Target, the ubiquitin-like domain of Arabidopsis thaliana ubiquitin carboxyl-terminal hydrolase 6: PTVSVKWQKKVLDGIEIDVSLPPYVFKAQLYDLTGVPPERQKIMVKGGLLKDDGDWAAIGVKDGQKLMMMGTADEI

Starting antibody Fv: VH: QVQLQESGPGLVKPSQTLSLTCSFSGFSPSTSSITIGWIRQPSGKGLEWLAHIFNKDLGIYNPSLKSRLTISKDTSKNQVSLKITSVTAADTAVYFCAHLNVKYRSFDYWGQGTLVTVSS VL: DIQMTQSTSSLSASVGDRVTITCRASQSIDKRLNWYQQKPGKAVKLLIYYASTLQSGVPSRFSGSGSGTDYTLTISSLQQEDFATYFCQQDYSFTPTFGQGTKLEIK

Here is the predicted structure of the unmutated complex.
């Protein structure tokens, strides 16, 4: 499915989630786009915060869903 | 029967682009889901991670080298390639490719490495 | 970047000895630490992941422990084939980093 993620005042559209891979890979996409490291990514999904080893099937993310991410980007 | 093998030019002149290929086999079931990383080791020194690629659109790079690195994946050939631009003597090293197990976050299978020397 | 420090660059020991190799992270890494073995001319081999979990096919004389910033790899009874260089590596961040290695020489 394809989702949008709101981070700060930005909306990141068109993020495709590969549900055959763990959420850790989705967090890698968000790190690449935002600079927020995975340990500081707070993403609310059904059942609480998204865990790196969570089960996408249980979470039930839908195409077009809007997600919220909290977190501070790394300084280089 | 997991196997990874690096292929590279052996010798590259300064300022040129270094191209490396990792050929892999023996993974089950899908090659499109196989995450491959590149790690290098200068002679007598430690290991330095360079990049890894989750799928054709998602590569993660060592920030100190990011401007010079390109990682790509050709699932039809079971190959991952790494390019390093503008090489100098500091890029002389043994280059390894390795499988990143995304569940356990470890490099569980490595190739034997290929030496690349940057020299005039 | 998370810096990984192996304070001992070289160790000598005899067959049968208990050997401990240490690794320190520049910040807490919540057991996100892996250990690797490198022998000259050979592919690098994963020994331990998640600080203490033994990779399949690795002899039980290898064990790992630690938490926070401090981690150890232990070989309970050193064998001739354990002559190698050992590296720790953190996977807490998406930018993995390695310790500089500890070379184990067998007397």
């Amino acid at each position: 499915p394809t989702v949008s993620v709101k981070w700060q005042k930005k909306v990141l559209d068109g993020i495709e989630i590969d549900v055959s891979l763990p959420p850790y890979v989705f967090k890698a996409q968000l790190y690449d786009l935002t600079g927020v490291p995975p340990e500081r990514q707070k993403i609310m999904v059904k059942g609480g915060l998204l865990k790196d080893d969570g089960d996408w099937a249980a979470i039930g993310v839908k195409d077009g869903q809007k997600l919220m991410m909290m977190g501070t980007a790394d300084e280089i | 029967q997991v196997q990874l093998q690096e292929s590279g030019p052996g010798l590259v002149k300064p300022s040129q682009t270094l191209s490396l290929t990792c050929s892999f086999s023996g993974f089950s079931p899908s090659t499109s889901s196989i995450t491959i990383g590149w790690i290098r080791q200068p002679s007598g020194k430690g290991l330095e991670w360079l990049a890894h690629i989750f799928n054709k659109d998602l590569g993660i790079y060592n920030p100190s080298l990011k401007s010079r690195l390109t990682i790509s994946k050709d699932t039809s050939k079971n190959q991952v390639s790494l390019k390093i631009t503008s090489v100098t003597a500091a890029d002389t090293a043994v280059y390894f490719c390795a499988h990143l197990n995304v569940k356990y976050r470890s490099f569980d299978y490595w190739g034997q490495g290929t030496l690349v020397t940057v020299s005039s | 970047d998370i810096q990984m420090t192996q304070s001992t660059s070289s160790l000598s020991a005899s067959v049968g000895d208990r050997v401990t190799i240490t690794c320190r992270a520049s910040q807490s890494i919540d057991k996100r630490l892996n250990w690797y073995q490198q022998k000259p001319g050979k592919a690098v081999k994963l020994l331990i992941y998640y600080a203490s979990t033994l990779q399949s096919g690795v002899p039980s004389r290898f064990s790992g422990s630690g938490s926070g910033t401090d981690y150890t790899l232990t070989i309970s009874s050193l064998q001739q084939e354990d002559f190698a260089t050992y590296f720790c590596q953190q996977d807490y961040s998406f930018t993995p980093t390695f310790g500089q290695g500890t070379k184990l020489e067998i007397k």

The site centers on the target's helix from Tyr24 to Asp32, with Leu21 and Pro22 at one end and Pro38, Glu39 and Asp52 nearby. In the starting Fv, heavy-chain Phe54 and Leu58 lie along that helix, heavy-chain Val102 covers target Pro22 and Val25, and heavy-chain Arg105 pairs with target Asp52. Light-chain Phe94 sits between the helix and target Pro38. Numbering is sequential along each chain.

The structures and binding effects here all come from computation, and none is measured. Each mutant is built on and compared with the reference, the best design up to that point.

Light-chain T95S is computed to be neutral. This CDR-L3 threonine only grazes target Tyr31 and serine makes no lasting contact, so the methyl group seems dispensable.

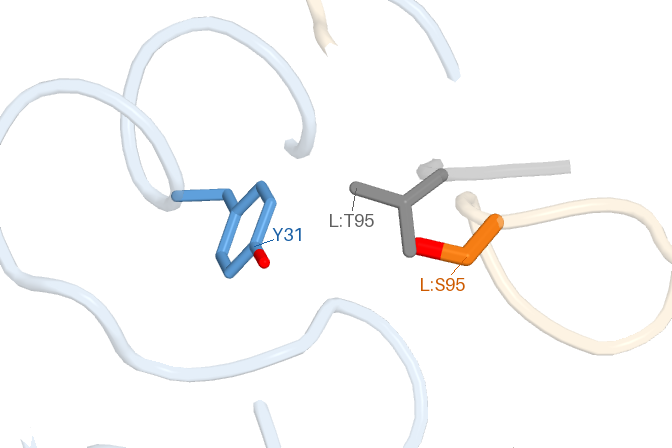
Light-chain T95S beside target Tyr31, with the old side chain gray, the new one orange and the target blue. Each close-up shows one of several predicted models, with close polar atoms joined by dashes; the text goes by what most predictions agree on, which may be fewer bonds.

Heavy-chain F54I + G59N + R105W with light-chain F94E is predicted to impair binding severely. No reliable pose emerges, so we can only reason from the old contacts. The edits remove the salt bridge to target Asp52 and both phenylalanines on the helix, and introduce a carboxylate where a ring lay against target Tyr24, Ala28 and Tyr31. Any of these could be costly.

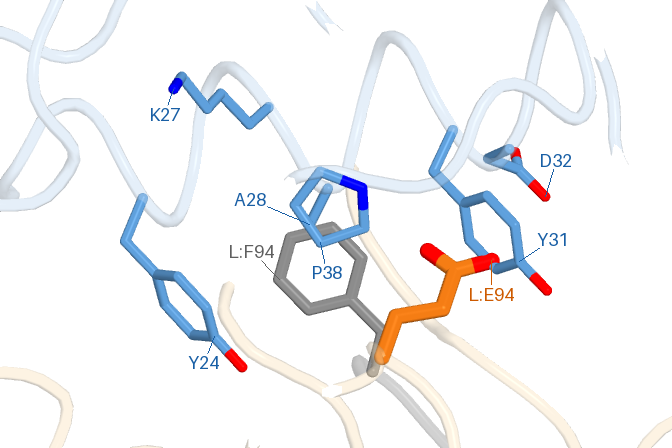
Light-chain F94E, laid onto the reference pose, with target Tyr24, Ala28, Tyr31 and Pro38.

Heavy-chain R105L alone is computed to be strongly unfavorable. The CDR-H3 arginine rests on target Tyr24 and forms the salt bridge to Asp52, and with leucine the complex cannot be modelled confidently. Leucine has neither the charge nor the reach for that pairing, which suggests the arginine is an anchor.

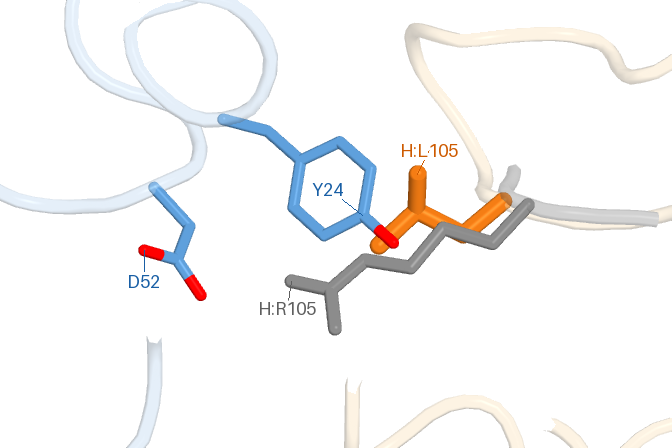
Heavy-chain R105L with target Tyr24 and Asp52.

Heavy-chain T35V + L58M + K103R + Y104E leaves predicted binding about the same. Of the leucine's contacts with target Ala28, Gln29 and Asp32, methionine keeps only Gln29, while the new arginine picks up target Pro22. The loss and gain may offset each other. The other two positions have no steady contact before or after.

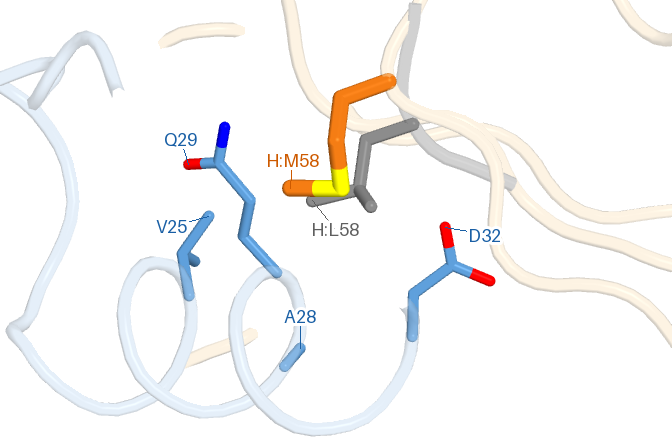
Heavy-chain L58M with target Val25, Ala28, Gln29 and Asp32.

Heavy-chain L58M + I60Y + Y104G with light-chain S93K is predicted to impair binding, and its pose is uncertain. Since L58M is tolerated in the previous mutant, suspicion falls on the other edits. Tyrosine adds bulk where isoleucine brushed target Ala28 and Asp32, lysine adds charge near target Tyr24, and glycine may loosen CDR-H3.

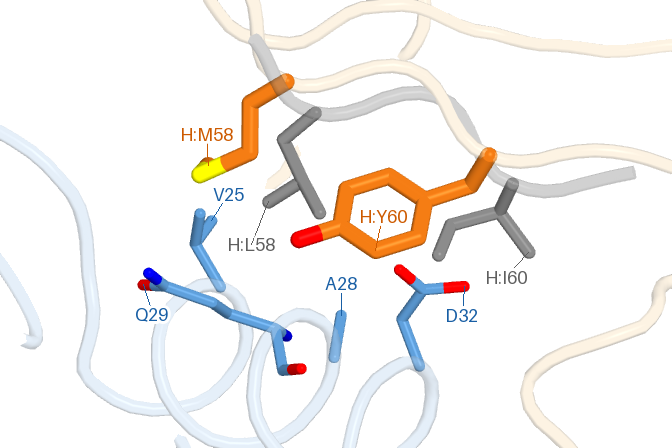
Heavy-chain I60Y + L58M with target Val25, Ala28, Gln29 and Asp32.

Heavy-chain T31S + G59K with light-chain S93A + F94L makes no appreciable computed difference. Light-chain Leu94 holds on to target Tyr24, Ala28 and Tyr31 but gives up Lys27 and Pro38, and the other edited residues make little or no contact. This patch apparently accepts an aliphatic side chain in place of a ring.

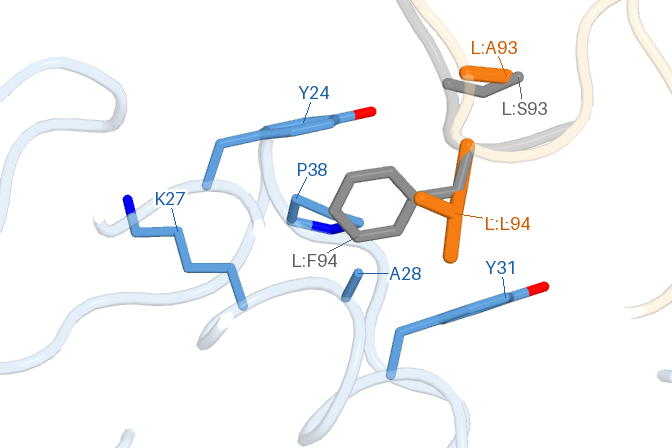
Light-chain F94L + S93A with target Tyr24, Lys27, Ala28, Tyr31 and Pro38.

Heavy-chain L58W with light-chain D91E + Y92F + S93D is computed to be unfavorable. There is no trustworthy pose to inspect. Tryptophan may crowd the helix where leucine fitted, and an extra acid in CDR-L3 may be repelled by target Glu39, which light-chain Tyr92 contacts in the reference.

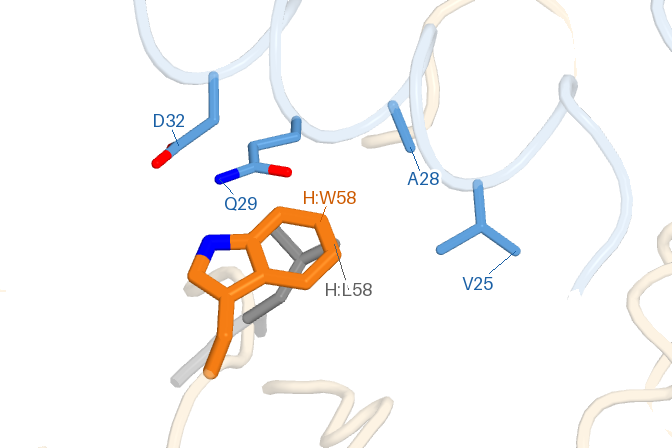
Heavy-chain L58W with target Val25, Ala28, Gln29 and Asp32.

Heavy-chain G59P is predicted to be neutral. Proline, like glycine, only skims target Asp32. A salt bridge appears between heavy-chain Lys56 and target Glu16 without evident benefit, and the starting Fv remains the reference.

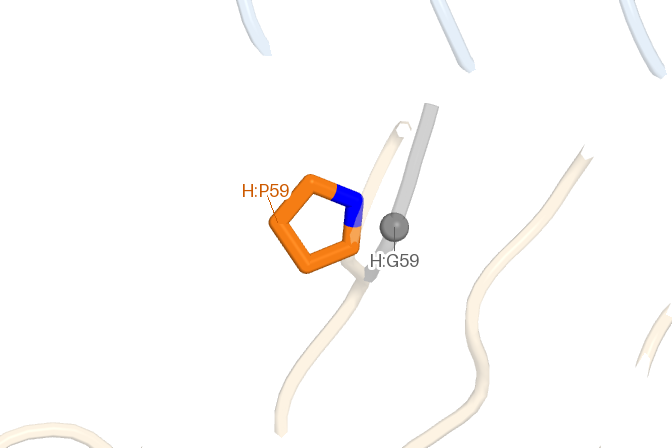
Heavy-chain G59P, with no target residue close enough to be drawn.

Heavy-chain N55W is predicted to improve binding and becomes the reference. The CDR-H2 asparagine has no stable contact, whereas the indole spreads across target Glu16, Ile17, Asp18, Leu21 and Gln29. Heavy-chain Phe54 gains target Tyr24 and heavy-chain Lys56 pairs with target Glu16, while the light chain loses packing against target Lys27 and Glu39. Because that salt bridge also appears with the neutral G59P, the newly covered surface is the likelier source of the gain.

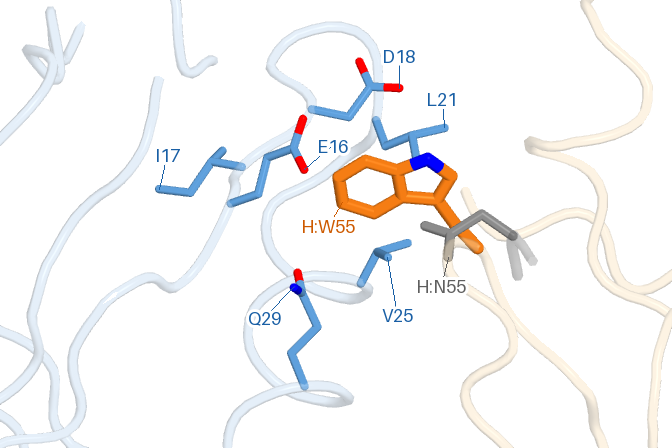
Heavy-chain N55W with target Glu16, Ile17, Asp18, Leu21 and Gln29.

Heavy-chain W55N + L58Y + K103T with light-chain S52D is computed to be very unfavorable. Going back to asparagine forfeits all the tryptophan's contacts, probably a substantial part of the loss. Heavy-chain Tyr58 keeps the leucine's partners and hydrogen-bonds to the backbone of target Ala28 and Gln29, yet this does not rescue the mutant. The other two edits change no direct contacts.

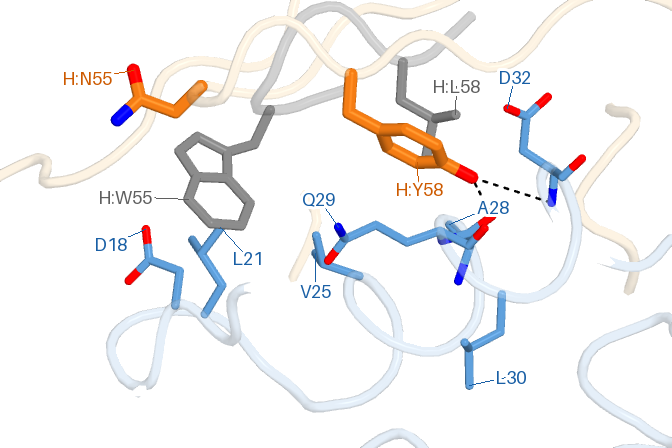
Heavy-chain L58Y + W55N with target Asp18, Leu21, Ala28, Gln29 and Asp32.

Heavy-chain W55Y + V102W with light-chain S93N + F94M is predicted to impair binding greatly, leaving no dependable pose. Tryptophan may be too large for the valine's place against target Pro22 and Val25, and tyrosine may cover less of the patch around target Leu21, but the effects cannot be separated.

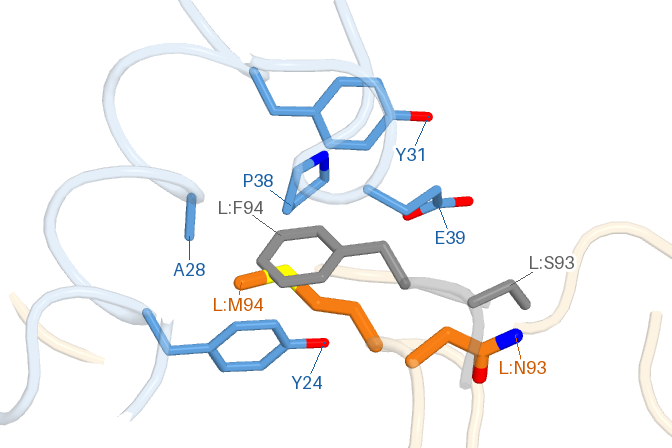
Light-chain F94M + S93N with target Tyr24, Ala28, Tyr31, Pro38 and Glu39.

Heavy-chain F54V + G59A + I60V is computed to be unfavorable. The phenylalanine reached target Tyr24 and Ala28 and the isoleucine reached target Tyr31, but neither valine holds a contact. Heavy-chain Trp55 also loses target Ile17. The shorter side chains seem to leave CDR-H2 underpacked against the helix.

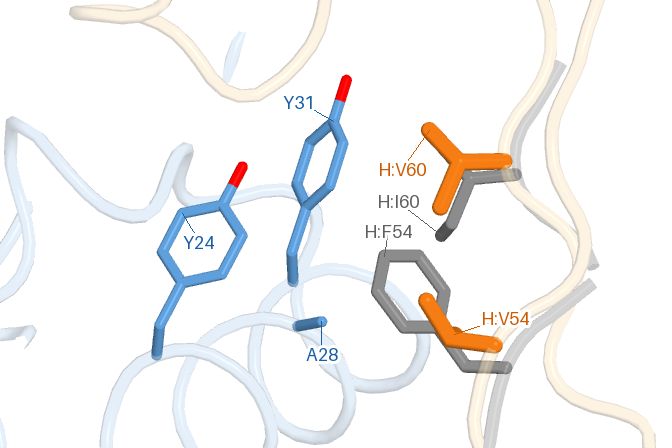
Heavy-chain F54V + I60V with target Tyr24, Ala28 and Tyr31.

Heavy-chain W55L + K103W with light-chain D30S + S93L is computed to be favorable, and all four edits pass into the reference. Heavy-chain Leu55 covers a smaller patch, target Val25 and Gln29, and the salt bridge to target Glu16 goes. However, heavy-chain Trp103 lies on target Leu21 and Pro22, where lysine only grazed the proline, and light-chain Leu93 settles against target Glu39. That added packing plausibly outweighs the loss. Light-chain position 30 stays out of contact.

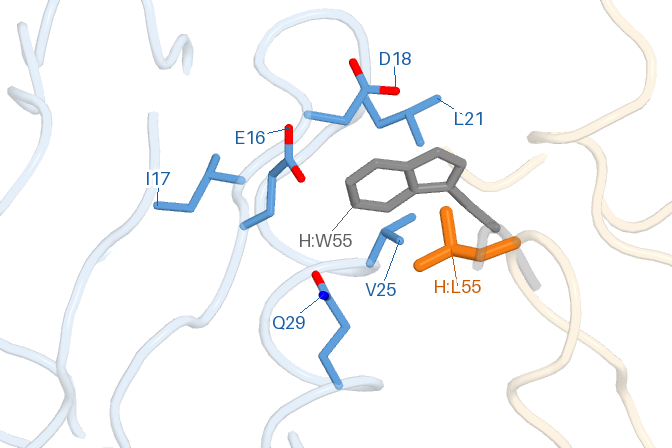
Heavy-chain W55L with target Glu16, Ile17, Asp18, Leu21, Val25 and Gln29.

Heavy-chain F54W + W103V with light-chain F94H is predicted to impair binding. The pose shifts, taking heavy-chain Trp54 off target Tyr24 and Val25 toward Tyr31 and Asp32. Heavy-chain Val103 keeps target Pro22 but loses Leu21. Light-chain His94 leaves target Tyr24, Ala28 and Pro38 and hydrogen-bonds to Glu39 and Asp74. The new polar contacts apparently do not repay the lost packing.

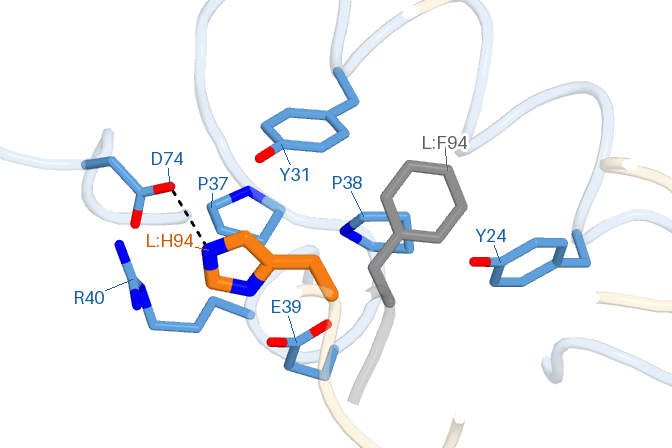
Light-chain F94H with target Tyr24, Tyr31, Pro37, Pro38, Glu39 and Asp74.

Heavy-chain L55E + L58F + W103F is computed to be highly unfavorable. Both phenylalanines keep their predecessors' partners, but the glutamate loses target Val25 and Gln29, and light-chain Phe94 loses a backbone hydrogen bond to target Glu39. An acid near target Glu16 and Asp18 is the natural suspect, though it is not tested alone.

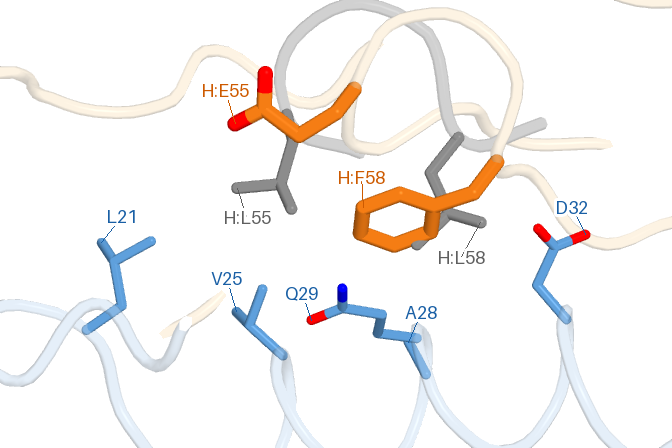
Heavy-chain L58F + L55E with target Leu21, Val25, Ala28, Gln29 and Asp32.

Heavy-chain W103I with light-chain L93H + F94R is predicted to impair binding sharply. The Fv adopts a different pose, with the isoleucine on target Glu16 instead of Leu21 and Pro22, the histidine hydrogen-bonded to target Tyr31, and the arginine against target Tyr31, Gly35 and Ile76. A charge may be hard to accommodate in the largely nonpolar space the phenylalanine filled.

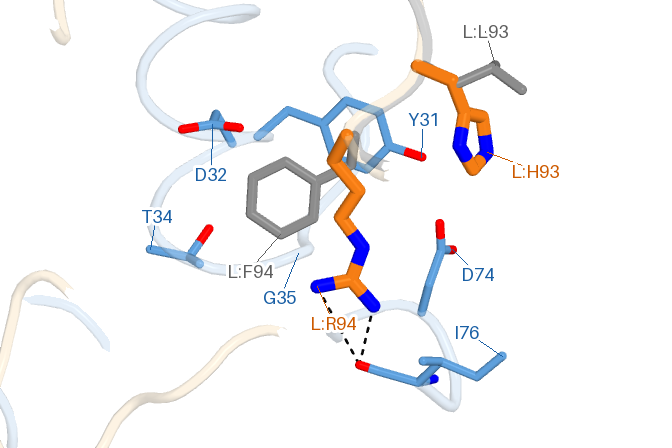
Light-chain F94R + L93H, with the old binder laid onto the new pose, near target Tyr31, Gly35 and Ile76.

Heavy-chain L55W with light-chain L93S + F94I is predicted to improve binding and becomes the reference. Tryptophan regains target Glu16, Ile17, Asp18 and Leu21, and the salt bridge from heavy-chain Lys56 returns, now with heavy-chain Trp103 in place and reaching target Asp53 too. Light-chain Ile94 keeps target Ala28, Tyr31 and Pro38 but loses Tyr24 and the backbone hydrogen bond to Glu39. Light-chain Ser93 largely releases that glutamate, and light-chain Tyr92 takes it up. Having both tryptophans probably helps, while the isoleucine's own contribution is unresolved.

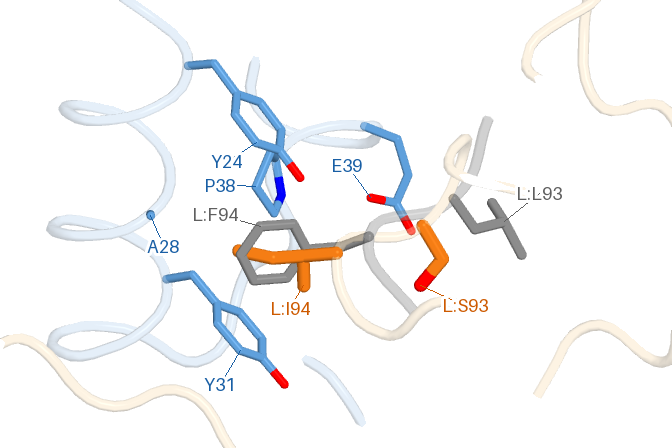
Light-chain F94I + L93S with target Tyr24, Ala28, Tyr31, Pro38 and Glu39.

This mutant ranks best overall and is computed to be far more favorable than the start, from which it differs by heavy-chain N55W + K103W and light-chain D30S + F94I.

Its sequence: VH: QVQLQESGPGLVKPSQTLSLTCSFSGFSPSTSSITIGWIRQPSGKGLEWLAHIFWKDLGIYNPSLKSRLTISKDTSKNQVSLKITSVTAADTAVYFCAHLNVWYRSFDYWGQGTLVTVSS VL: DIQMTQSTSSLSASVGDRVTITCRASQSISKRLNWYQQKPGKAVKLLIYYASTLQSGVPSRFSGSGSGTDYTLTISSLQQEDFATYFCQQDYSITPTFGQGTKLEIK

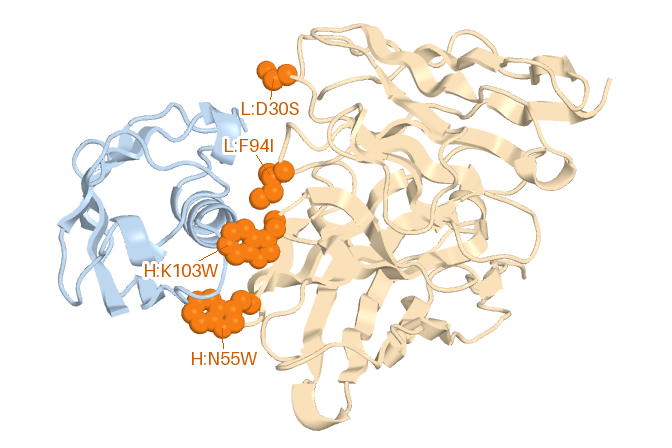
The final complex, target pale blue and Fv pale orange, with side chains that differ from the start as orange spheres.

The predictions favor a binder that covers the target's helix with nonpolar side chains and extends that cover over Leu21 and Pro22. Heavy-chain Phe54, Leu58, Ile60 and Val102 form the core, and heavy-chain Arg105, paired with target Asp52, is the clearest residue to keep. Tryptophan is favored at heavy-chain 55, on the evidence of a single edit, and at heavy-chain 103, on the evidence of combinations. Light-chain 94 suits phenylalanine, leucine or isoleucine against target Ala28 and Tyr31.

With the caution that these edits come in groups, the predictions disfavor charge at light-chain 94, an acid or small polar residue at heavy-chain 55, smaller side chains at heavy-chain 54 and 60, and bulkier ones in the core. They give little reason to trade packing for extra hydrogen bonds.